# Redesigning a Minibinder Against a Chloroflexota Pyridoxamine 5'-Phosphate Oxidase Family Protein

The target is a pyridoxamine 5'-phosphate oxidase family protein from an unclassified member of the Chloroflexota.

Target sequence: MLDKLYDQVVACLAAHRTCVISVASPEGGQAALVRYRNRGLEVDCLLPRWSDVVYYLQQDPRVSLVVQEEEGRLRWLRGWGLAQIVSRPDWDGWALGNNAGATLQDLYVVVRVVLRRVDLLDEEQGWGVLGTWERSKADGA

Starting minibinder sequence: SNSSSAAEEKKEINRGKAKRVVKFAAAVAKYPELPEEFKKNIEEEIVFRINKEVAKLALEDVEKAYKKTGSEFLKELLEKFREIYEKK

This is the structural model for those sequences.
């Protein structure tokens, strides 16, 4: 019955290529608009190696993501998960013009966010949260 | 002394930012073959995001890196850091 919500969340993630990732810091929240690719609810984000977001997620890996509809209707997703720097990313898959693997590896990192909770919001389905998916509570007693 | 605790924390944050800026600039400088427009966009992003304090903290290290490498990217970045520091 909530398998349909999972499918809707994954479809939303797959339909977009950028998100806002945010992390806590002593300066308050730090956020960045980043390119991403997902596999289900694993979201790989491409971030500059020197960025404040990368610095602070290594101290506290709890991050949030926002994926916003760019046009048409206000449909968006917010998610929470744990971030980890990928040790051996597939740099060829990130094709940034003529930038090749060694250049990308030296200037960027790939951060994998494993989402544990996702709210799906859709203006045309009513105001507010229309569904919440949680990883560990799908079959709870 | 405790009245300046927030000022000391801000100084440490700025020192951390300056170190990260220097590391990034040095990494870009290792790739002179990068397209000039790409390097120019990176330079502009660095300059836009830093403030006078961070520029001041990073200046000496960028200058040292330029003197060791001769990197045109670092030369242009150094000129922009001097403009930020000296004009304000």
């Amino acid at each position: 019955m909530l398998d349909k919500l999972y499918d809707q969340v994954v479809a939303c993630l797959a339909a977009h290529r950028t998100c806002v990732i945010s992390v806590a810091s002593p300066e308050g929240g730090q956020a960045a608009l980043v390119r991403y690719r997902n596999r289900g609810l694993e979201v790989d984000c491409l971030l500059p190696r020197w960025s404040d977001v990368v610095y602070y997620l290594q101290q506290d890996p709890r991050v949030s993501l926002v994926v916003q509809e760019e046009e048409g209707r206000l449909r968006w997703l917010r998610g929470w998960g744990l971030a980890q720097i990928v040790s051996r990313p597939d740099w060829d898959g990130w094709a940034l013009g003529n930038n090749a693997g060694a250049t990308l590896q030296d200037l960027y990192v790939v951060v994998r966010v494993v989402l544990r909770r996702v709210d799906l919001l859709d203006e045309e389905q009513g105001w507010g949260v229309l569904g919440t998916w949680e990883r560990s509570k799908a079959d709870g007693a | 002394s405790n009245s300046s605790s927030a000022a000391e924390e801000k100084k440490e944050i700025n020192r951390g930012k300056a170190k990260r800026v220097v590391k990034f600039a040095a990494a870009v400088a290792k790739y002179p073959e990068l397209p000039e427009e790409f390097k120019k966009n990176i330079e502009e992003e660095i300059v836009f995001r830093i403030n006078k304090e961070v520029a001041k903290l990073a200046l000496e290290d960028v200058e040292k890196a330029y003197k060791k490498t001769g990197s045109e990217f670092l030369k242009e970045l150094l000129e922009k850091f001097r403009e930020i520091y000296e004009k304000k």

The structures are predicted and the binding rankings are computed from them; neither was measured.

## K17Q/Y31I

The first mutant changed two binder residues, K17 in helix 1 and Y31 in the loop after it, to glutamine and isoleucine. It ranked worse than the starting design, which therefore remained the working design.

In the working design, binder K17 formed a salt bridge with target E27, a loop residue. Binder Y31 packed against T103 and D106 on a target helix and also hydrogen-bonded to D106. Neither replacement could be placed with confidence, so no new contacts can be described. Glutamine carries no charge to pair with E27, and isoleucine cannot hydrogen-bond through its side chain to D106. Either loss may have contributed, but the paired test cannot divide the blame.

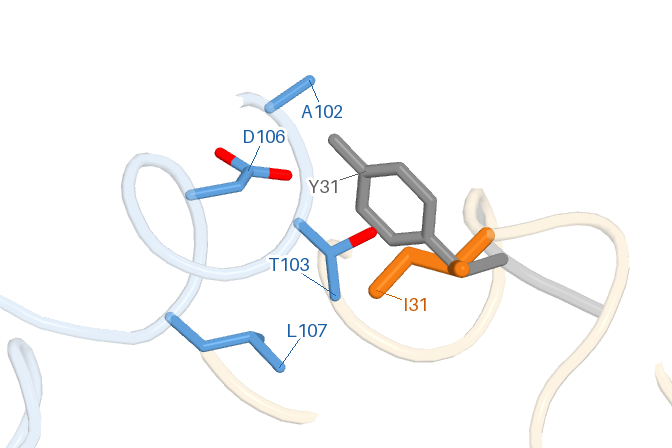
Y31I laid onto the earlier design's pose, with the old side chain in gray, the new one in orange and target residues A102, T103, D106 and L107 in blue. Each close-up shows one of several predicted models, with close polar atoms joined by dashes; some don't hold up in repeat predictions, and the text doesn't count them.

## K17R/N41E

The next mutant put arginine at binder position 17 and glutamate at position 41 in helix 2. Its computed binding went up, and both mutations were carried into the working design.

K17 had paired with target E27 alone; R17 formed salt bridges with both E27 and D52. N41 had made no steady contact with the target, whereas E41 formed a salt bridge with R35 and a hydrogen bond to Y108, both on target strands. Nearby, binder F38 gave up its packing on L107 for R35 and L104, while binder I42 came to pack on L107. The likely benefit was charge: a positive side chain facing two acids, and a new negative one facing an arginine. Because the mutations arrived together, the gain belongs to the pair.

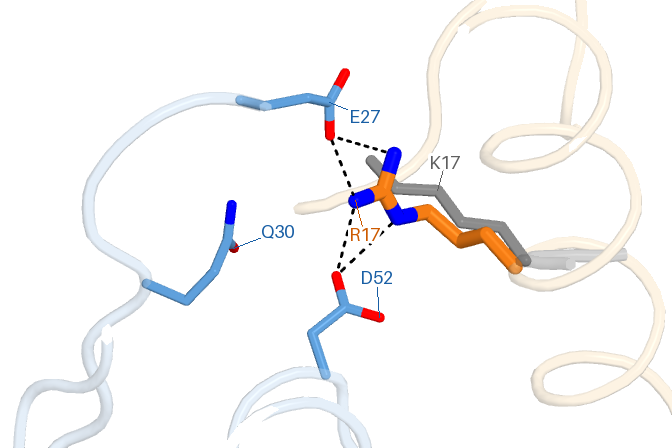
K17R beside target residues E27, Q30 and D52.

## R20A

Here arginine 20, in binder helix 1, was cut back to alanine. The mutant ranked worse, and the working design kept R20.

R20 had packed on target W50 and Y55 while forming a salt bridge with D52. A20 still touched W50 but lost the other two partners. The change was also felt elsewhere: binder I13 no longer packed on E27, R17 lost its salt bridge with E27, and A27 shifted its packing from W50 to L107. A plausible reason for the drop is that alanine is too small and has no charge to offer D52.

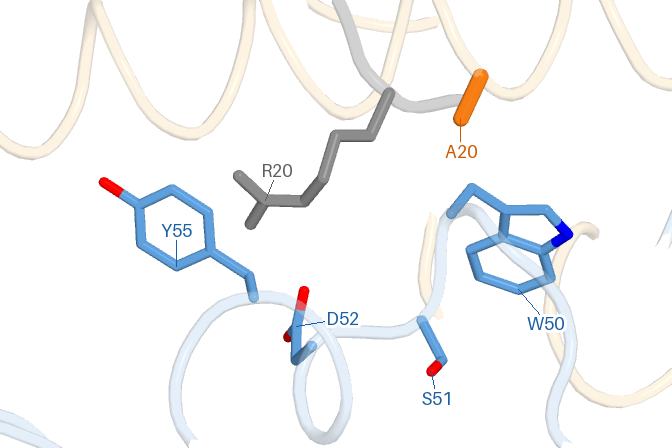
R20A beside target residues W50, S51, D52 and Y55.

## R20M/E37S

This mutant placed methionine at binder position 20 and serine at position 37, near the start of helix 2. It ranked far worse, and neither mutation was kept.

R20 was the residue that packed on target W50 and Y55 and paired with D52; E37 made only slight contact with target R35. In the mutant, neither new side chain had a trustworthy position. Methionine is long and greasy but uncharged, so it could not have replaced the salt bridge to D52, and serine removed a negative charge close to R35. Those losses may explain the large fall, though how much each mutation cost is unknown.

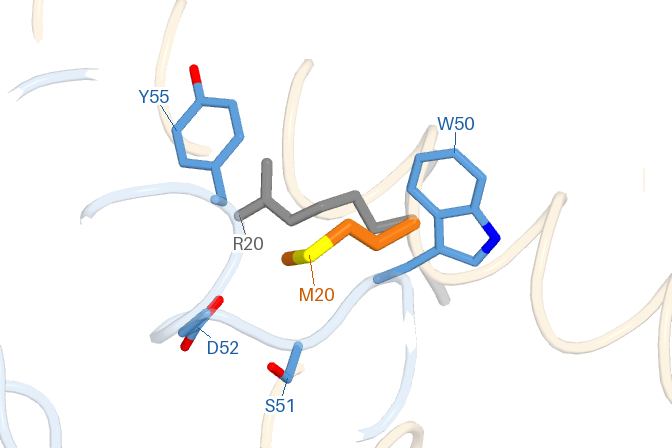
R20M beside target residues W50, S51, D52 and Y55.

## V28I

Valine 28, on the binder's helix 1, was replaced by isoleucine. The mutant ranked better, and I28 joined the working design.

Both side chains are nonpolar, and isoleucine is only slightly larger. V28 had packed on target L107, a helix residue. Surprisingly, I28 made a lighter contact with that same leucine, and no other contact was seen to change. The contacts therefore do not explain the improvement. What can be said is that the predictions tolerated, and here preferred, the bulkier nonpolar side chain beside L107.

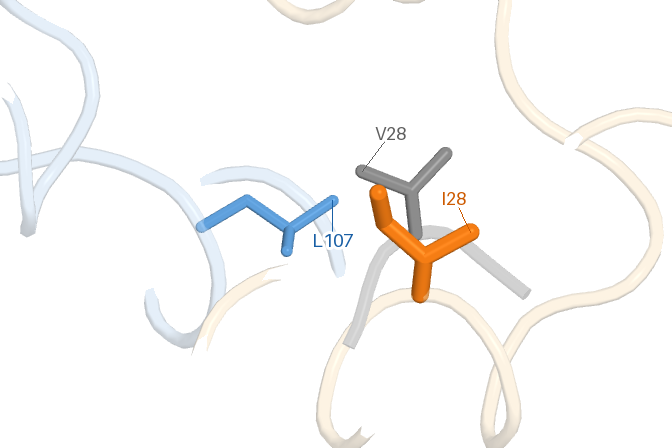
V28I beside target residue L107.

## A27L

One position earlier on helix 1, binder A27 was enlarged to leucine. Computed binding went down sharply, and alanine stayed in place.

A27 had packed on target W50, a large aromatic residue in a loop. L27 had no confidently predicted position, so its contacts cannot be compared one for one. The most likely reason is size: alanine fits where helix 1 passes W50, and the extra bulk of leucine may have been too much for that space. Being nonpolar was evidently not enough to make a side chain welcome here.

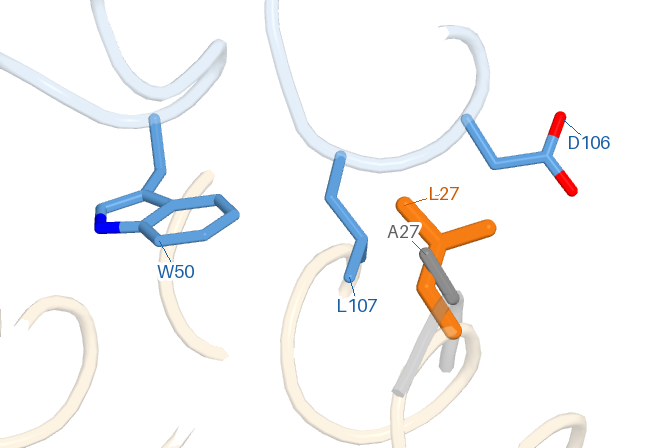
A27L beside target residues W50, D106 and L107.

## F24Q

Phenylalanine 24, facing the target from binder helix 1, was exchanged for glutamine. This mutant ranked better than the working design and took its place.

F24 had packed on target P48 and W50. Q24 kept the packing on W50, gave up P48, and used its side chain to hydrogen-bond to the backbone of R49, W50 and L107. Around it, binder R17 came to pack on D52, while I28 and Y31 both packed on L107. Binder E45 lost a hydrogen bond to the backbone of D52, but was also no longer close to that residue's like charge. The gain probably reflects glutamine's polar side chain, which can satisfy exposed backbone groups that phenylalanine cannot.

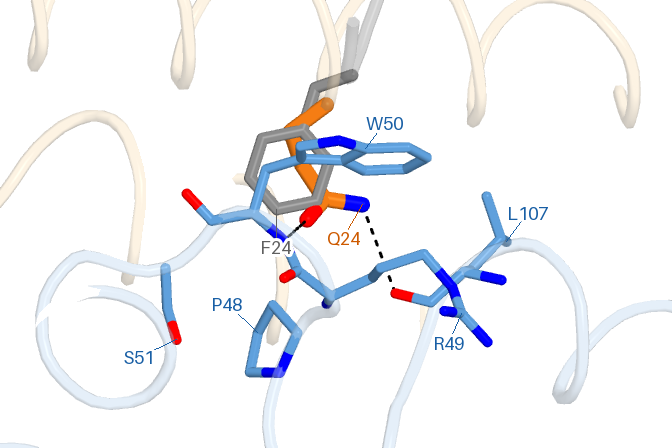
F24Q beside target residues P48, R49, W50, S51 and L107.

## E45D

Glutamate 45, in binder helix 2, was shortened to aspartate. The mutant ranked about the same, so the working design was left unchanged.

E45 had packed on target P48, at a strand, and S51, in a loop. D45 packed on the same two residues. Aspartate is one carbon shorter than glutamate but carries the same negative charge, and the match in both contacts and charge fits the flat result.

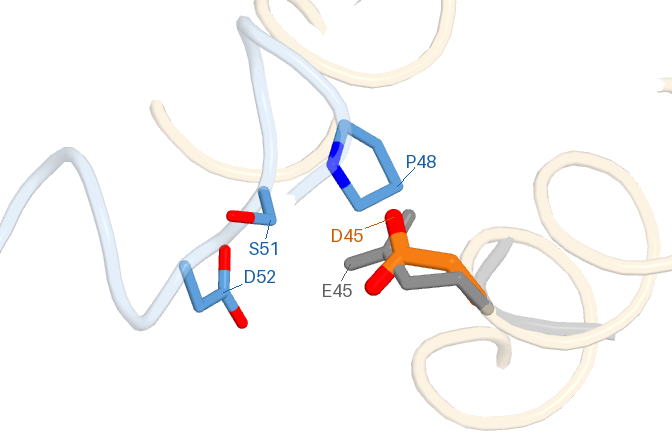
E45D beside target residues P48, S51 and D52.

## P35L/E45R

Two parts of the binder changed together: P35, in the loop between the helices, became leucine, and E45 became arginine. The mutant ranked far worse and was set aside.

P35 had packed on target N98 and A100, both in a loop; L35 held no steady contact. R45 kept the packing on P48 but lost S51. Further away, binder K30 gained a salt bridge with D106, yet R17 lost its packing on D52, and Q24 lost its hydrogen bonds to the backbone of R49 and L107. The scattered losses probably outweighed the one new salt bridge. The double mutant cannot show whether the loop or the charge reversal did more harm.

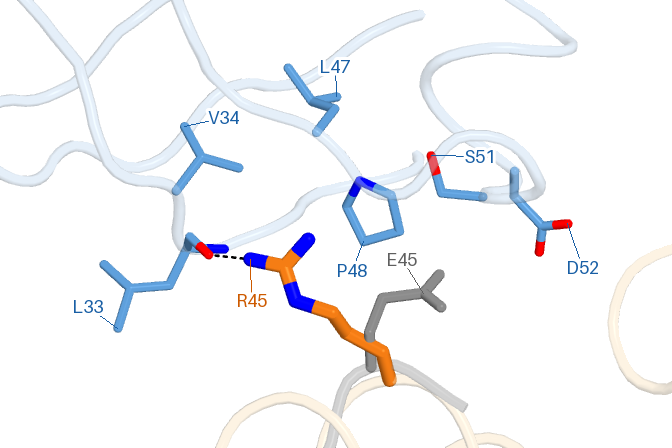
E45R beside target residues L33, V34, L47, P48, S51 and D52.

## I42T/F48L

In this mutant, two nonpolar residues of binder helix 2 were altered: I42 to threonine and F48 to leucine. Computed binding fell a long way, and the working design kept both original residues.

I42 had packed on target P48, L107 and Y108, while F48 had only a faint contact with A31. Neither T42 nor L48 could be placed confidently. Threonine is smaller and more polar than isoleucine, so a poorer match to that largely nonpolar surface is a reasonable explanation. F48L may also have contributed, and this test does not separate the two.

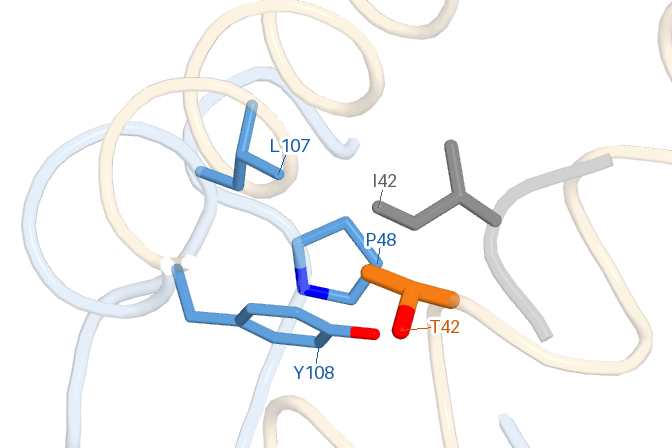
I42T laid onto the earlier design's pose, beside target residues P48, L107 and Y108.

## E41A/E45M

Both glutamates on binder helix 2 lost their charge, E41 to alanine and E45 to methionine. The mutant ranked worse and was not carried forward.

E41 had formed a salt bridge with target R35, hydrogen-bonded to Y108 and packed on it. A41 was left with only a slight contact to Y108. M45, by contrast, packed on P48 and S51 just as E45 had. The visible losses therefore lay at position 41, where alanine offers neither charge nor hydrogen-bonding ability. That makes E41A the likelier cause, but a cost from E45M cannot be excluded.

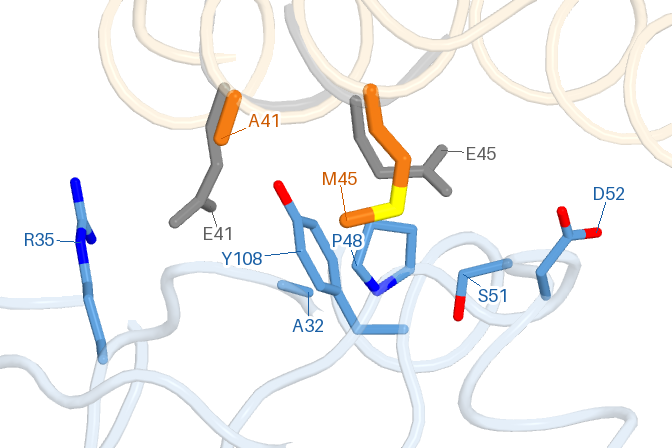
E45M and E41A beside target residues A32, R35, P48, S51, D52 and Y108.

## E45Y

Binder E45 was next replaced by tyrosine, with no other mutation. The mutant ranked worse, and glutamate was retained.

On contacts alone, this is unexpected. Y45 kept the packing on target P48 and S51, added A32, and hydrogen-bonded to the backbone of D52 and V53. The only recorded loss was the packing of binder R49 on S51. The contacts do not account for the result. Tyrosine is bulkier than glutamate and lacks its negative charge, and either difference might matter, but extra contacts plainly did not guarantee a better ranking.

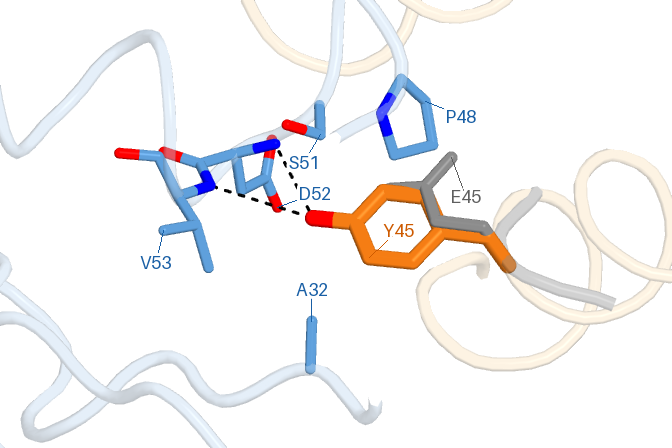
E45Y beside target residues A32, P48, S51, D52 and V53.

## R49K

Arginine 49, further along binder helix 2, was changed to lysine, preserving its positive charge. Computed binding went down, and R49 stayed.

R49 had formed a salt bridge with target D52, hydrogen-bonded to the backbone of W50 and packed on S51. K49 kept only the salt bridge. Binder Q24 also lost its hydrogen bond to the backbone of L107. Arginine's larger, flatter charged group can make more hydrogen bonds than lysine's, which probably explains why matching the charge alone fell short.

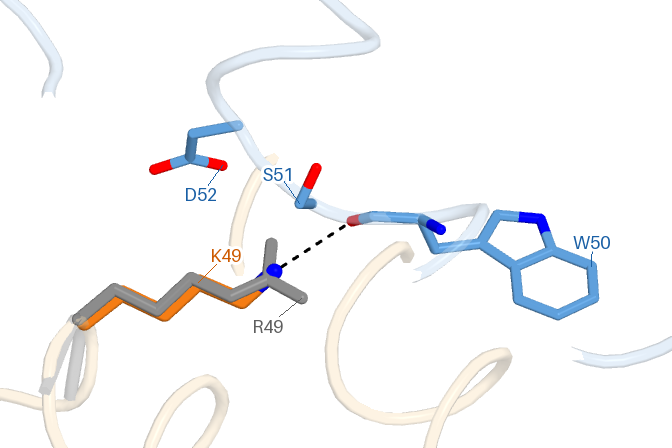
R49K beside target residues W50, S51 and D52.

## Y31G

Tyrosine 31, in the binder loop, was reduced to glycine. The mutant ranked worse than the working design, which kept its tyrosine.

Y31 had packed on target T103, D106 and L107 and hydrogen-bonded to D106. G31 made no steady contact with any of them, and binder E41 lost its hydrogen bond to Y108. With no side chain beyond a hydrogen atom, glycine could supply neither the aromatic surface nor the polar group of tyrosine, and this is the likely reason for the decline.

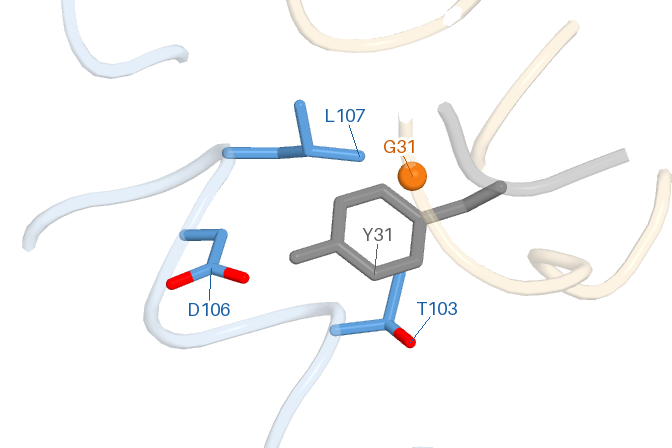
Y31G beside target residues T103, D106 and L107.

## R17K

Position 17 in helix 1 was tested with lysine in place of arginine. The mutant ranked about the same, and R17 was retained.

R17 had formed salt bridges with target E27 and D52 and packed on D52. K17 preserved both salt bridges and lost only the packing. The likely lesson is that a positive charge within reach of both acids matters more than which basic residue carries it. In this setting, at least, arginine held no clear advantage.

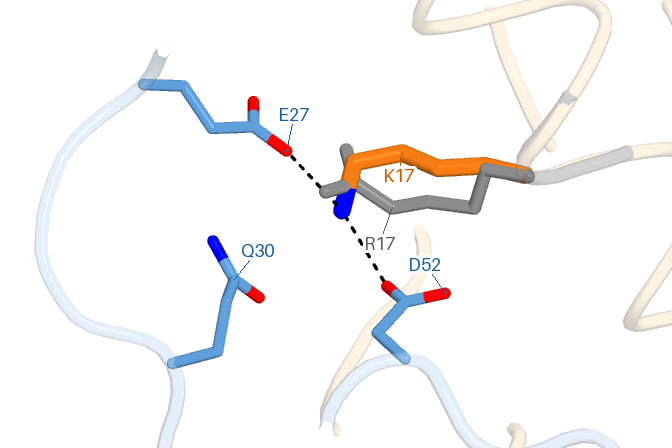
R17K beside target residues E27, Q30 and D52.

## Q24M

Glutamine 24 in binder helix 1 was changed to methionine. The mutant ranked far worse, leaving Q24 in the working design.

Q24 had packed on target W50 while hydrogen-bonding to the backbone of R49, W50 and L107. M24 retained the packing but none of those hydrogen bonds. Binder R17 also lost its packing on D52, and R49 its hydrogen bond to the backbone of W50. Methionine is similar in length to glutamine but cannot form the same polar contacts, so their loss is the probable reason for the large drop.

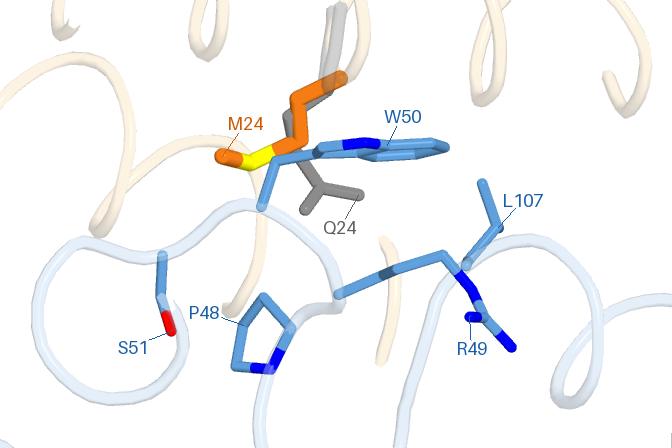
Q24M beside target residues P48, R49, W50, S51 and L107.

## The Final Design

The best design overall carried K17R, N41E, V28I and F24Q, and it ranked far better than the start.

Final minibinder sequence: SNSSSAAEEKKEINRGRAKRVVKQAAAIAKYPELPEEFKKEIEEEIVFRINKEVAKLALEDVEKAYKKTGSEFLKELLEKFREIYEKK

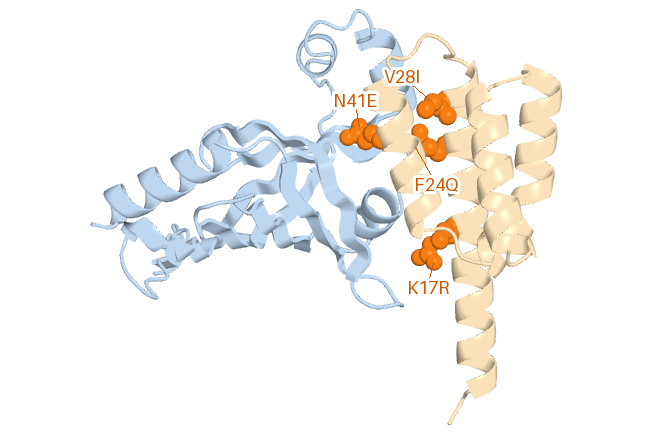
The whole final complex, with the target in pale blue, the binder in pale orange and the side chains that differ from the start as orange spheres.

## What This Target Wants From a Binder

The predictions favor a binder whose charges answer those of the target. Near target E27 and D52, helix 1 should present positive side chains. At position 17, arginine and lysine ranked alike in the later design, while uncharged glutamine appeared only in a losing pair. At position 20, arginine is favored: alanine ranked worse, and methionine fared badly alongside E37S. Position 49 favors arginine specifically, since lysine kept the salt bridge to D52 but still ranked worse.

Opposite target R35 and Y108, glutamate at position 41 is favored, though both tests there involved a second mutation. At position 45, glutamate and aspartate were equivalent and tyrosine was worse. Arginine and methionine also appeared in losing pairs there, so an acidic residue is the safest choice, even though the contacts do not show why.

Around W50, position 24 wants a side chain that can both pack and hydrogen-bond to the target's backbone: glutamine outranked phenylalanine and methionine. Position 27 wants to stay small, as alanine.

Near L107, position 28 favors isoleucine over valine for reasons the contacts leave open. Tyrosine is favored at position 31, where glycine ranked worse and isoleucine belonged to a losing pair. Isoleucine at 42 and proline at 35 are sensible to keep, although their replacements were tested only in company.

What to avoid is trading a polar partner for plain grease, adding bulk beside W50, or assuming that more contacts must mean stronger predicted binding.